User: The target is a phage integrase family protein from Pseudomonadota, possibly a single domain of it.

Target sequence: MALTDIKIRQARAASKPIKLADSNGLYIEVKPNGSKLWRYRYRIAGKENVFAIGEYPKVSLHAARLARDNARALVRKGTHPAQARRREIAQTVEEAREPLKPSLTNGSTRRRDSGCPATTLRYPA

Starting minibinder: SKEELYDKIEDILDEEYDSLFQKIMKVVEKKLGKEGSQEIQNKVFDILWKKKSEVFEEIKKALQ

Here is the predicted structure of the unmutated complex.
Amino acid sequence: MALTDIKIRQARAASKPIKLADSNGLYIEVKPNGSKLWRYRYRIAGKENVFAIGEYPKVSLHAARLARDNARALVRKGTHPAQARRREIAQTVEEAREPLKPSLTNGSTRRRDSGCPATTLRYPA
Amino acid sequence: SKEELYDKIEDILDEEYDSLFQKIMKVVEKKLGKEGSQEIQNKVFDILWKKKSEVFEEIKKALQ
Repeated sequence: MALTDIKIRQARAASKPIKLADSNGLYIEVKPNGSKLWRYRYRIAGKENVFAIGEYPKVSLHAARLARDNARALVRKGTHPAQARRREIAQTVEEAREPLKPSLTNGSTRRRDSGCPATTLRYPA
Repeated sequence: SKEELYDKIEDILDEEYDSLFQKIMKVVEKKLGKEGSQEIQNKVFDILWKKKSEVFEEIKKALQ
């Protein structure tokens, strides 16, 4: 049965982690300490792998399903999703360092402690 | 193309094995209760995922 937010919120693990399956390789691992971690199980070149999507509830059920679908498309191309996420993060940092040609301000970039945002990862962490 | 065929077959297998897992766990929960079914759920999940992968590889071999 596919997951619901009620089932996820009520889930508890006693002494060992439990896996609650959603669909198409997505599951949530509930740990005894109360952490609830989205994972996607896949295989490339005959080898099993697990992609860590993020932690519930910061990563919602809907967002986890979208992340799983994106990861599944990458796996079909032979790309490990964690590797692709690392490249995307590195690219985002590079763009933030080069928003301007020489200048400084105008282009702005920044960083954003003044404001905002670009420190946020594309996948919740 | 072969890649599109394999992708479609994988989609079918994923859907059918998810359905099979849910049906098995429904019967298991009815017989053993929620606590009993949780004790074996991870094992059933892992068994079915492994078998699905083996079936997919054998089908791909047959289509070569």

Every structure and effect on binding here comes from computational prediction, not from laboratory testing.

Classify the effect of the binder mutation F21L on binding as increased, decreased, or unchanged.

Model: Increased, by prediction, so this becomes the current lead. In the binder's first helix, Phe21 has no stable target contact, while Leu21 grazes the target's Ala21. The smaller side chain may fit better, though so light a touch explains little.

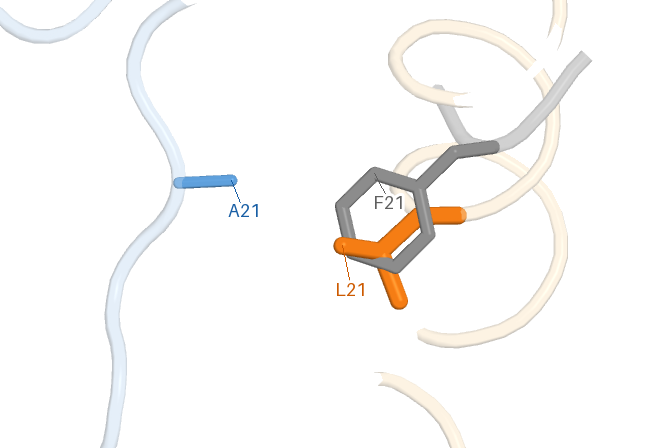
F21L near target Ala21, with the old side chain gray, the new one orange and target residues blue. Only one of the repeated predictions is pictured each time, with dashes for its possible hydrogen bonds; the discussion ignores those that don't recur across predictions.

User: What's the likely effect of K52R, in the second helix?

Model: Likely a loss in binding, so Lys52 stays. The lysine has no lasting contact with the target, yet with arginine the complex cannot be modelled reliably. The contacts don't explain why.

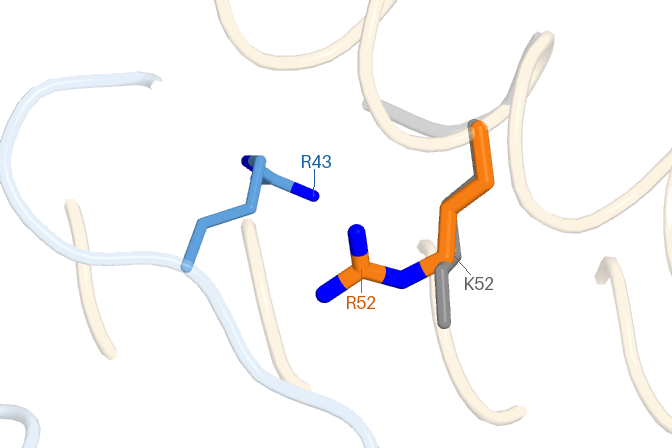
K52R with target Arg43.

User: Should I expect E10Q, in the first helix, to boost binding?

Model: No, expect a steep decline. Binder Glu10 forms a salt bridge with target Arg76, and the variant has no dependable placement. Glutamine is similar in size but neutral, which suggests the charge matters. Glu10 stays.

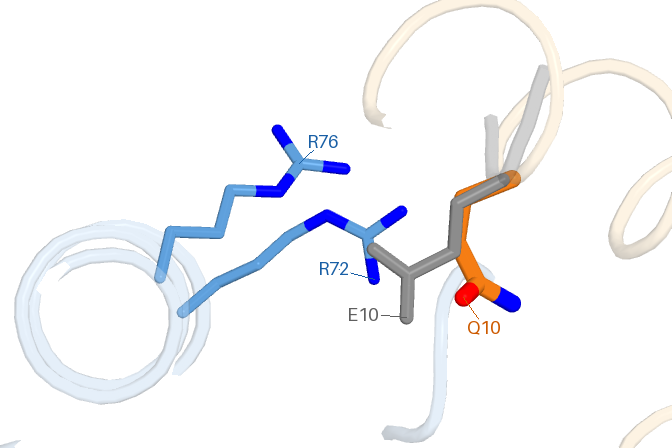
E10Q, overlaid on the earlier pose, with target Arg72 and Arg76.

User: Is binding increased, decreased, or unchanged by F45Y, in the second helix?

Model: Essentially unchanged in the prediction, and the lead keeps Phe45. Both rings rest against the target's Lys19, Ala21 and Tyr27, so the added hydroxyl seems tolerated but unhelpful.

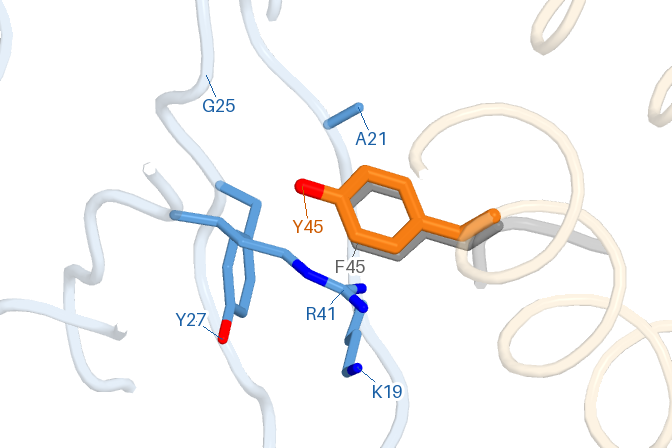
F45Y with target Lys19, Ala21, Gly25, Tyr27 and Arg41.

User: What's the likely effect of F45W+W49M?

Model: Likely a large loss in binding, and the pair is dropped. Binder Phe45 covers the patch just described, while Trp49, one turn along, lies against target Arg41, Tyr42 and Glu48. The variant's position becomes uncertain. A bulkier ring at 45 might crowd the surface, or methionine might cover too little at 49, but this round cannot separate them.

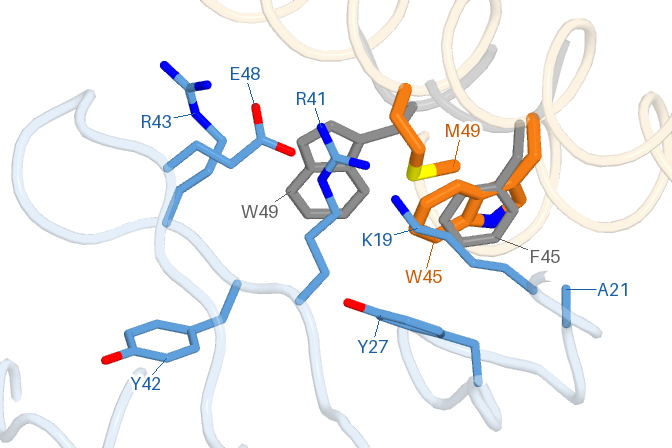
F45W+W49M with target residues including Lys19, Tyr27, Arg41 and Glu48.

User: Should I expect E10L+Q22R+Q38E to boost binding?

Model: No, expect a decline, so none is carried forward. In the current lead, Glu10 pairs with target Arg76, Gln22 touches target Met1, and Gln38 contacts target Ile18 and hydrogen-bonds to the backbone of Arg12 and Ala14. No reliable arrangement emerges for the variant. Leucine removes a charge, and glutamate cannot donate hydrogen bonds as glutamine does, but no single mutation can be blamed.

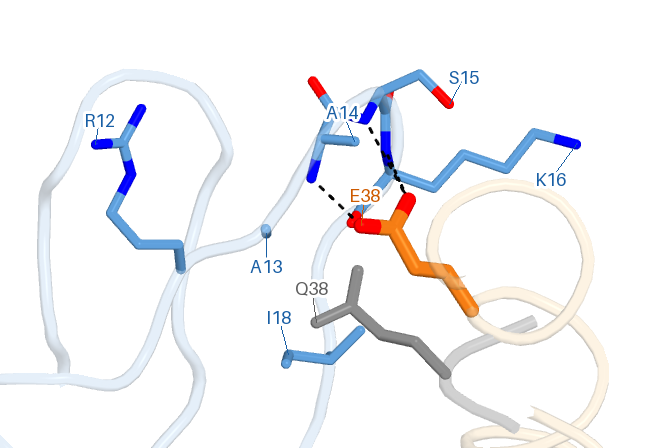
Q38E with target Arg12 through Lys16 and Ile18.

User: How would you classify D14Q+E57D: binding increased, decreased, or unchanged?

Model: Predicted to increase, and both join the current lead. In the first helix, Gln14 keeps Asp14's contact with target Asn24 but gives up its salt bridge to Arg72. In the second, Asp57 gains a salt bridge to target Arg43, where Glu57 has no consistent partner. The shorter acid may place its charge better, though either mutation could be responsible.

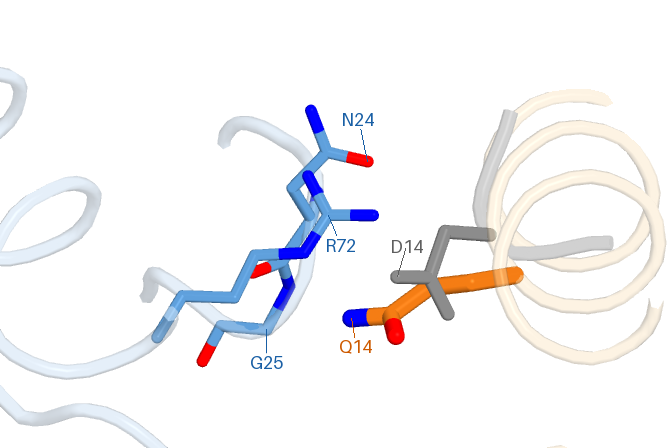
D14Q with target Asn24, Gly25 and Arg72.

User: What's the likely effect of L21R+N42L+D46P?

Model: Likely a large loss in binding, so the lead stands. Besides Leu21's light contact, this puts at risk binder Asn42's hydrogen bonds to the backbone of target Pro17 and Lys19, and binder Asp46's salt bridges to target Lys19 and Arg41. The variant has no trustworthy placement. Leucine and proline cannot make those side-chain bonds, and proline may kink the helix, but their separate effects are unknown.

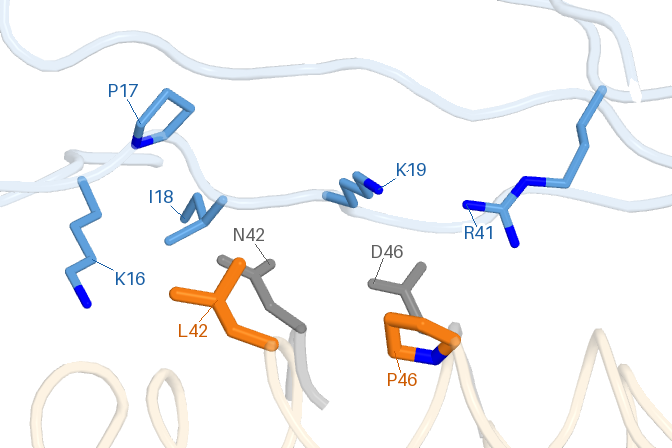
N42L+D46P, overlaid on the earlier pose, with target Lys16 through Lys19 and Arg41.

User: Should I expect a boost from D11Q, in the first helix?

Model: No, expect binding to fall sharply. Binder Asp11 forms salt bridges with target Arg72 and Arg76, and with glutamine the modelled complex is unreliable. As at position 10, these arginines appear to need a negative partner. Asp11 stays.

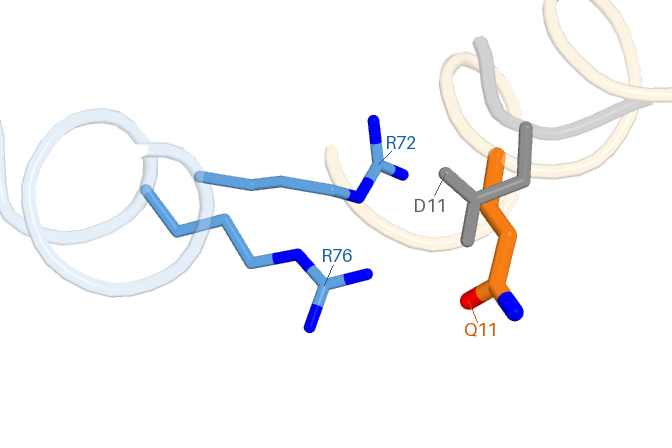
D11Q with target Arg72 and Arg76.

User: Classify binding with Q22I as increased, decreased, or unchanged.

Model: Greatly decreased, according to the prediction, so isoleucine is not kept. Binder Gln22 lies against target Met1 and hydrogen-bonds to its backbone, while the variant finds no clear placement. A short, branched, nonpolar side chain may suit the target's N-terminus poorly.

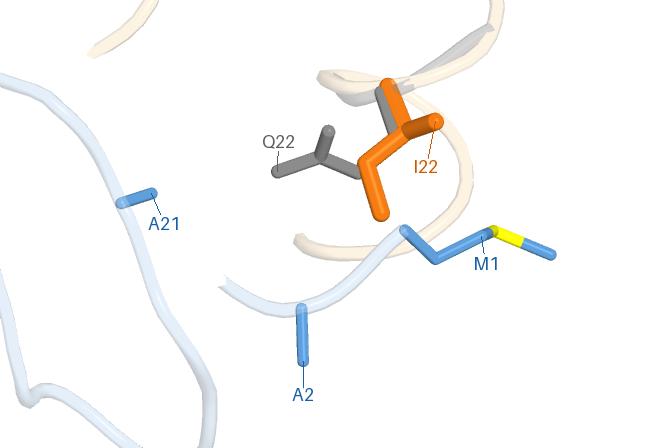
Q22I, overlaid on the earlier pose, with target Met1, Ala2 and Ala21.

User: What's the likely effect of D18Q, in the first helix?

Model: Likely a large loss in binding, and Asp18 stays. It hydrogen-bonds to the backbone of target Asn24, in a loop, and glutamine leaves the binding arrangement in doubt. That bond may depend on aspartate's short reach, its charge, or both.

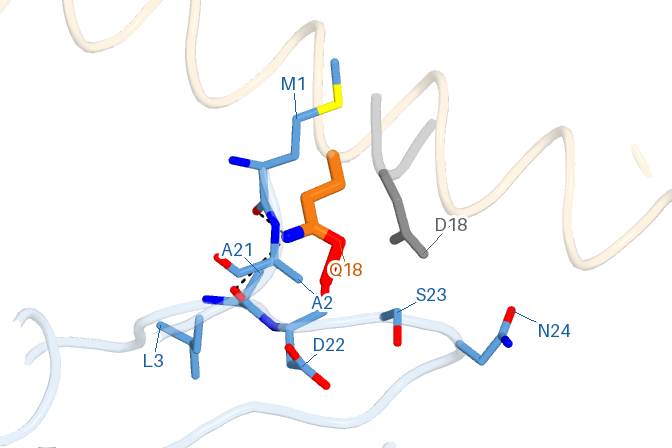
D18Q with target Met1 through Leu3 and Ala21 through Asn24.

User: Should I expect W49K to boost binding?

Model: No, expect a major decline, so Trp49 remains. This binder residue spreads across target Arg41, Tyr42, Arg43 and Glu48, hydrogen-bonding to the last. With lysine, no convincing complex is predicted. Losing the broad ring and adding positive charge near arginines could both hurt.

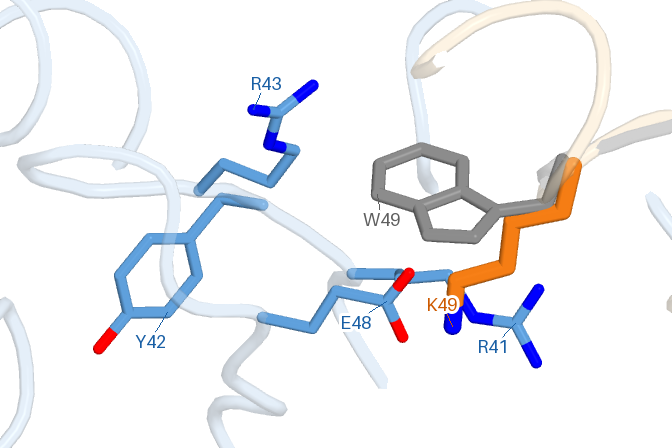
W49K, overlaid on the earlier pose, with target Arg41, Tyr42, Arg43 and Glu48.

User: Does Q41N, in the second helix, leave binding increased, decreased, or unchanged?

Model: Increased, in the prediction, and Asn41 enters the current lead. Both amides hydrogen-bond to the backbone of target Lys19, in a strand. The shorter one may hold that bond with less flexibility, but the contacts alone don't explain the gain.

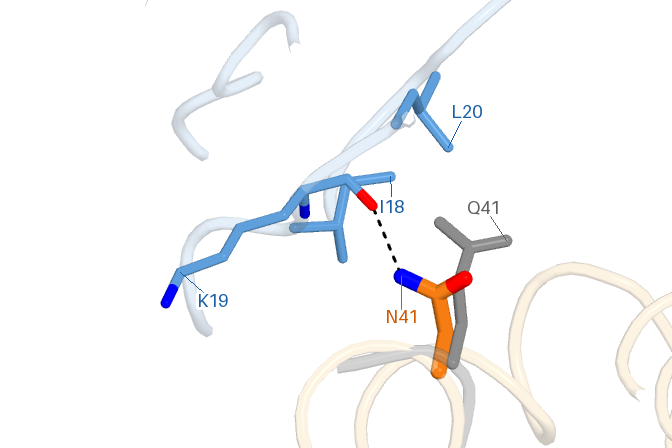
Q41N with target Ile18, Lys19 and Leu20.

User: What's the likely effect of D7F+Q22R+F56L?

Model: Likely a gain in binding, and all three are carried forward. Binder Phe7 still leans on target Arg76, without Asp7's salt bridge and backbone hydrogen bond. Arg22 keeps the contact with target Met1 but loses the hydrogen bond, and Leu56 brushes target Arg43, where Phe56 has no stable contact. An aromatic ring can pair well with arginine, but no mutation is isolated here. Q22R also appears in the unfavorable sixth round, so its own effect is unclear.

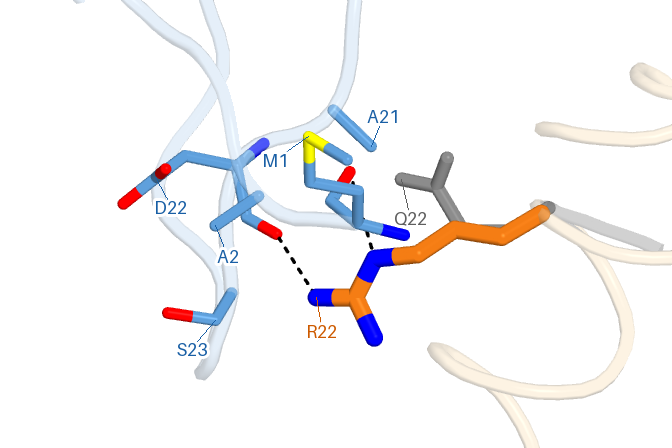
Q22R with target Met1, Ala2 and Ala21 through Ser23.

User: Should I expect S53G, in the second helix, to boost binding?

Model: No, expect no real change, and the lead keeps Ser53. Serine sits against target Arg43, while glycine only skims it, suggesting that this side chain contributes little.

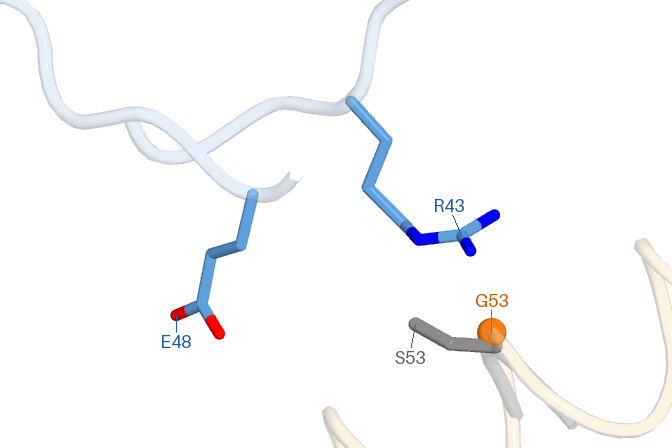
S53G with target Arg43 and Glu48.

User: Classify the effect of E15D+G36I+K60Q on binding as increased, decreased, or unchanged.

Model: Decreased, by prediction, so the lead is retained. None of the original residues has a lasting target contact, and of the replacements only Asp15 makes one, faintly, with target Asn24. Elsewhere, binder Lys34 and Glu35 gain hydrogen bonds to the target's Arg12 backbone and Ser15, respectively, while binder Asp18 loses touch with target Ser23, and binder Phe45 with target Arg41. The binder may have shifted unfavorably, but the responsible mutation is unknown.

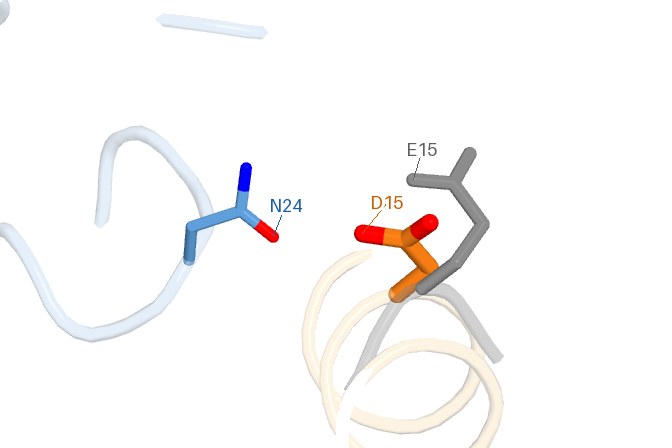
E15D with target Asn24.

User: Which design is best overall, and what does this target want?

Model: The lead from round fourteen, carrying D7F+D14Q+F21L+Q22R+Q41N+F56L+E57D, is predicted to bind far better than the start.

Final sequence: SKEELYFKIEDILQEEYDSLLRKIMKVVEKKLGKEGSQEINNKVFDILWKKKSEVLDEIKKALQ

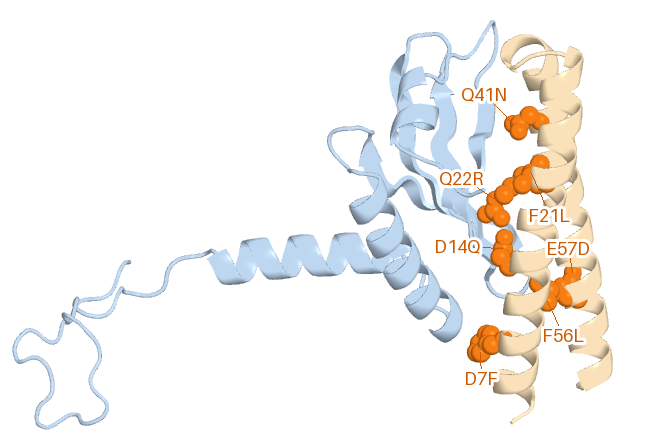
The final complex, with the target pale blue, the binder pale orange and side chains that differ from the start as orange spheres.

On the binder's first helix, the predictions favor acids at 10 and 11 facing the target's Arg72 and Arg76 patch, and aspartate at 18 for the target's Asn24 backbone. The acids at 7 and 14 can be replaced, at least in the combinations tried. Leucine is preferred to phenylalanine at 21, and a long, polar side chain seems to suit 22.

On the second helix, they favor phenylalanine or tyrosine at 45, tryptophan at 49, and asparagine at 41 for the target's Lys19 backbone. The best design also has amides at 38 and 42 bonding to target backbone, Asp46 pairing with target Lys19 and Arg41, and Asp57 with target Arg43, though none of these is tested alone.

The predictions argue against glutamine at 10, 11 or 18, isoleucine at 22, lysine at 49 and arginine at 52, and proline within the helix at 46 remains suspect.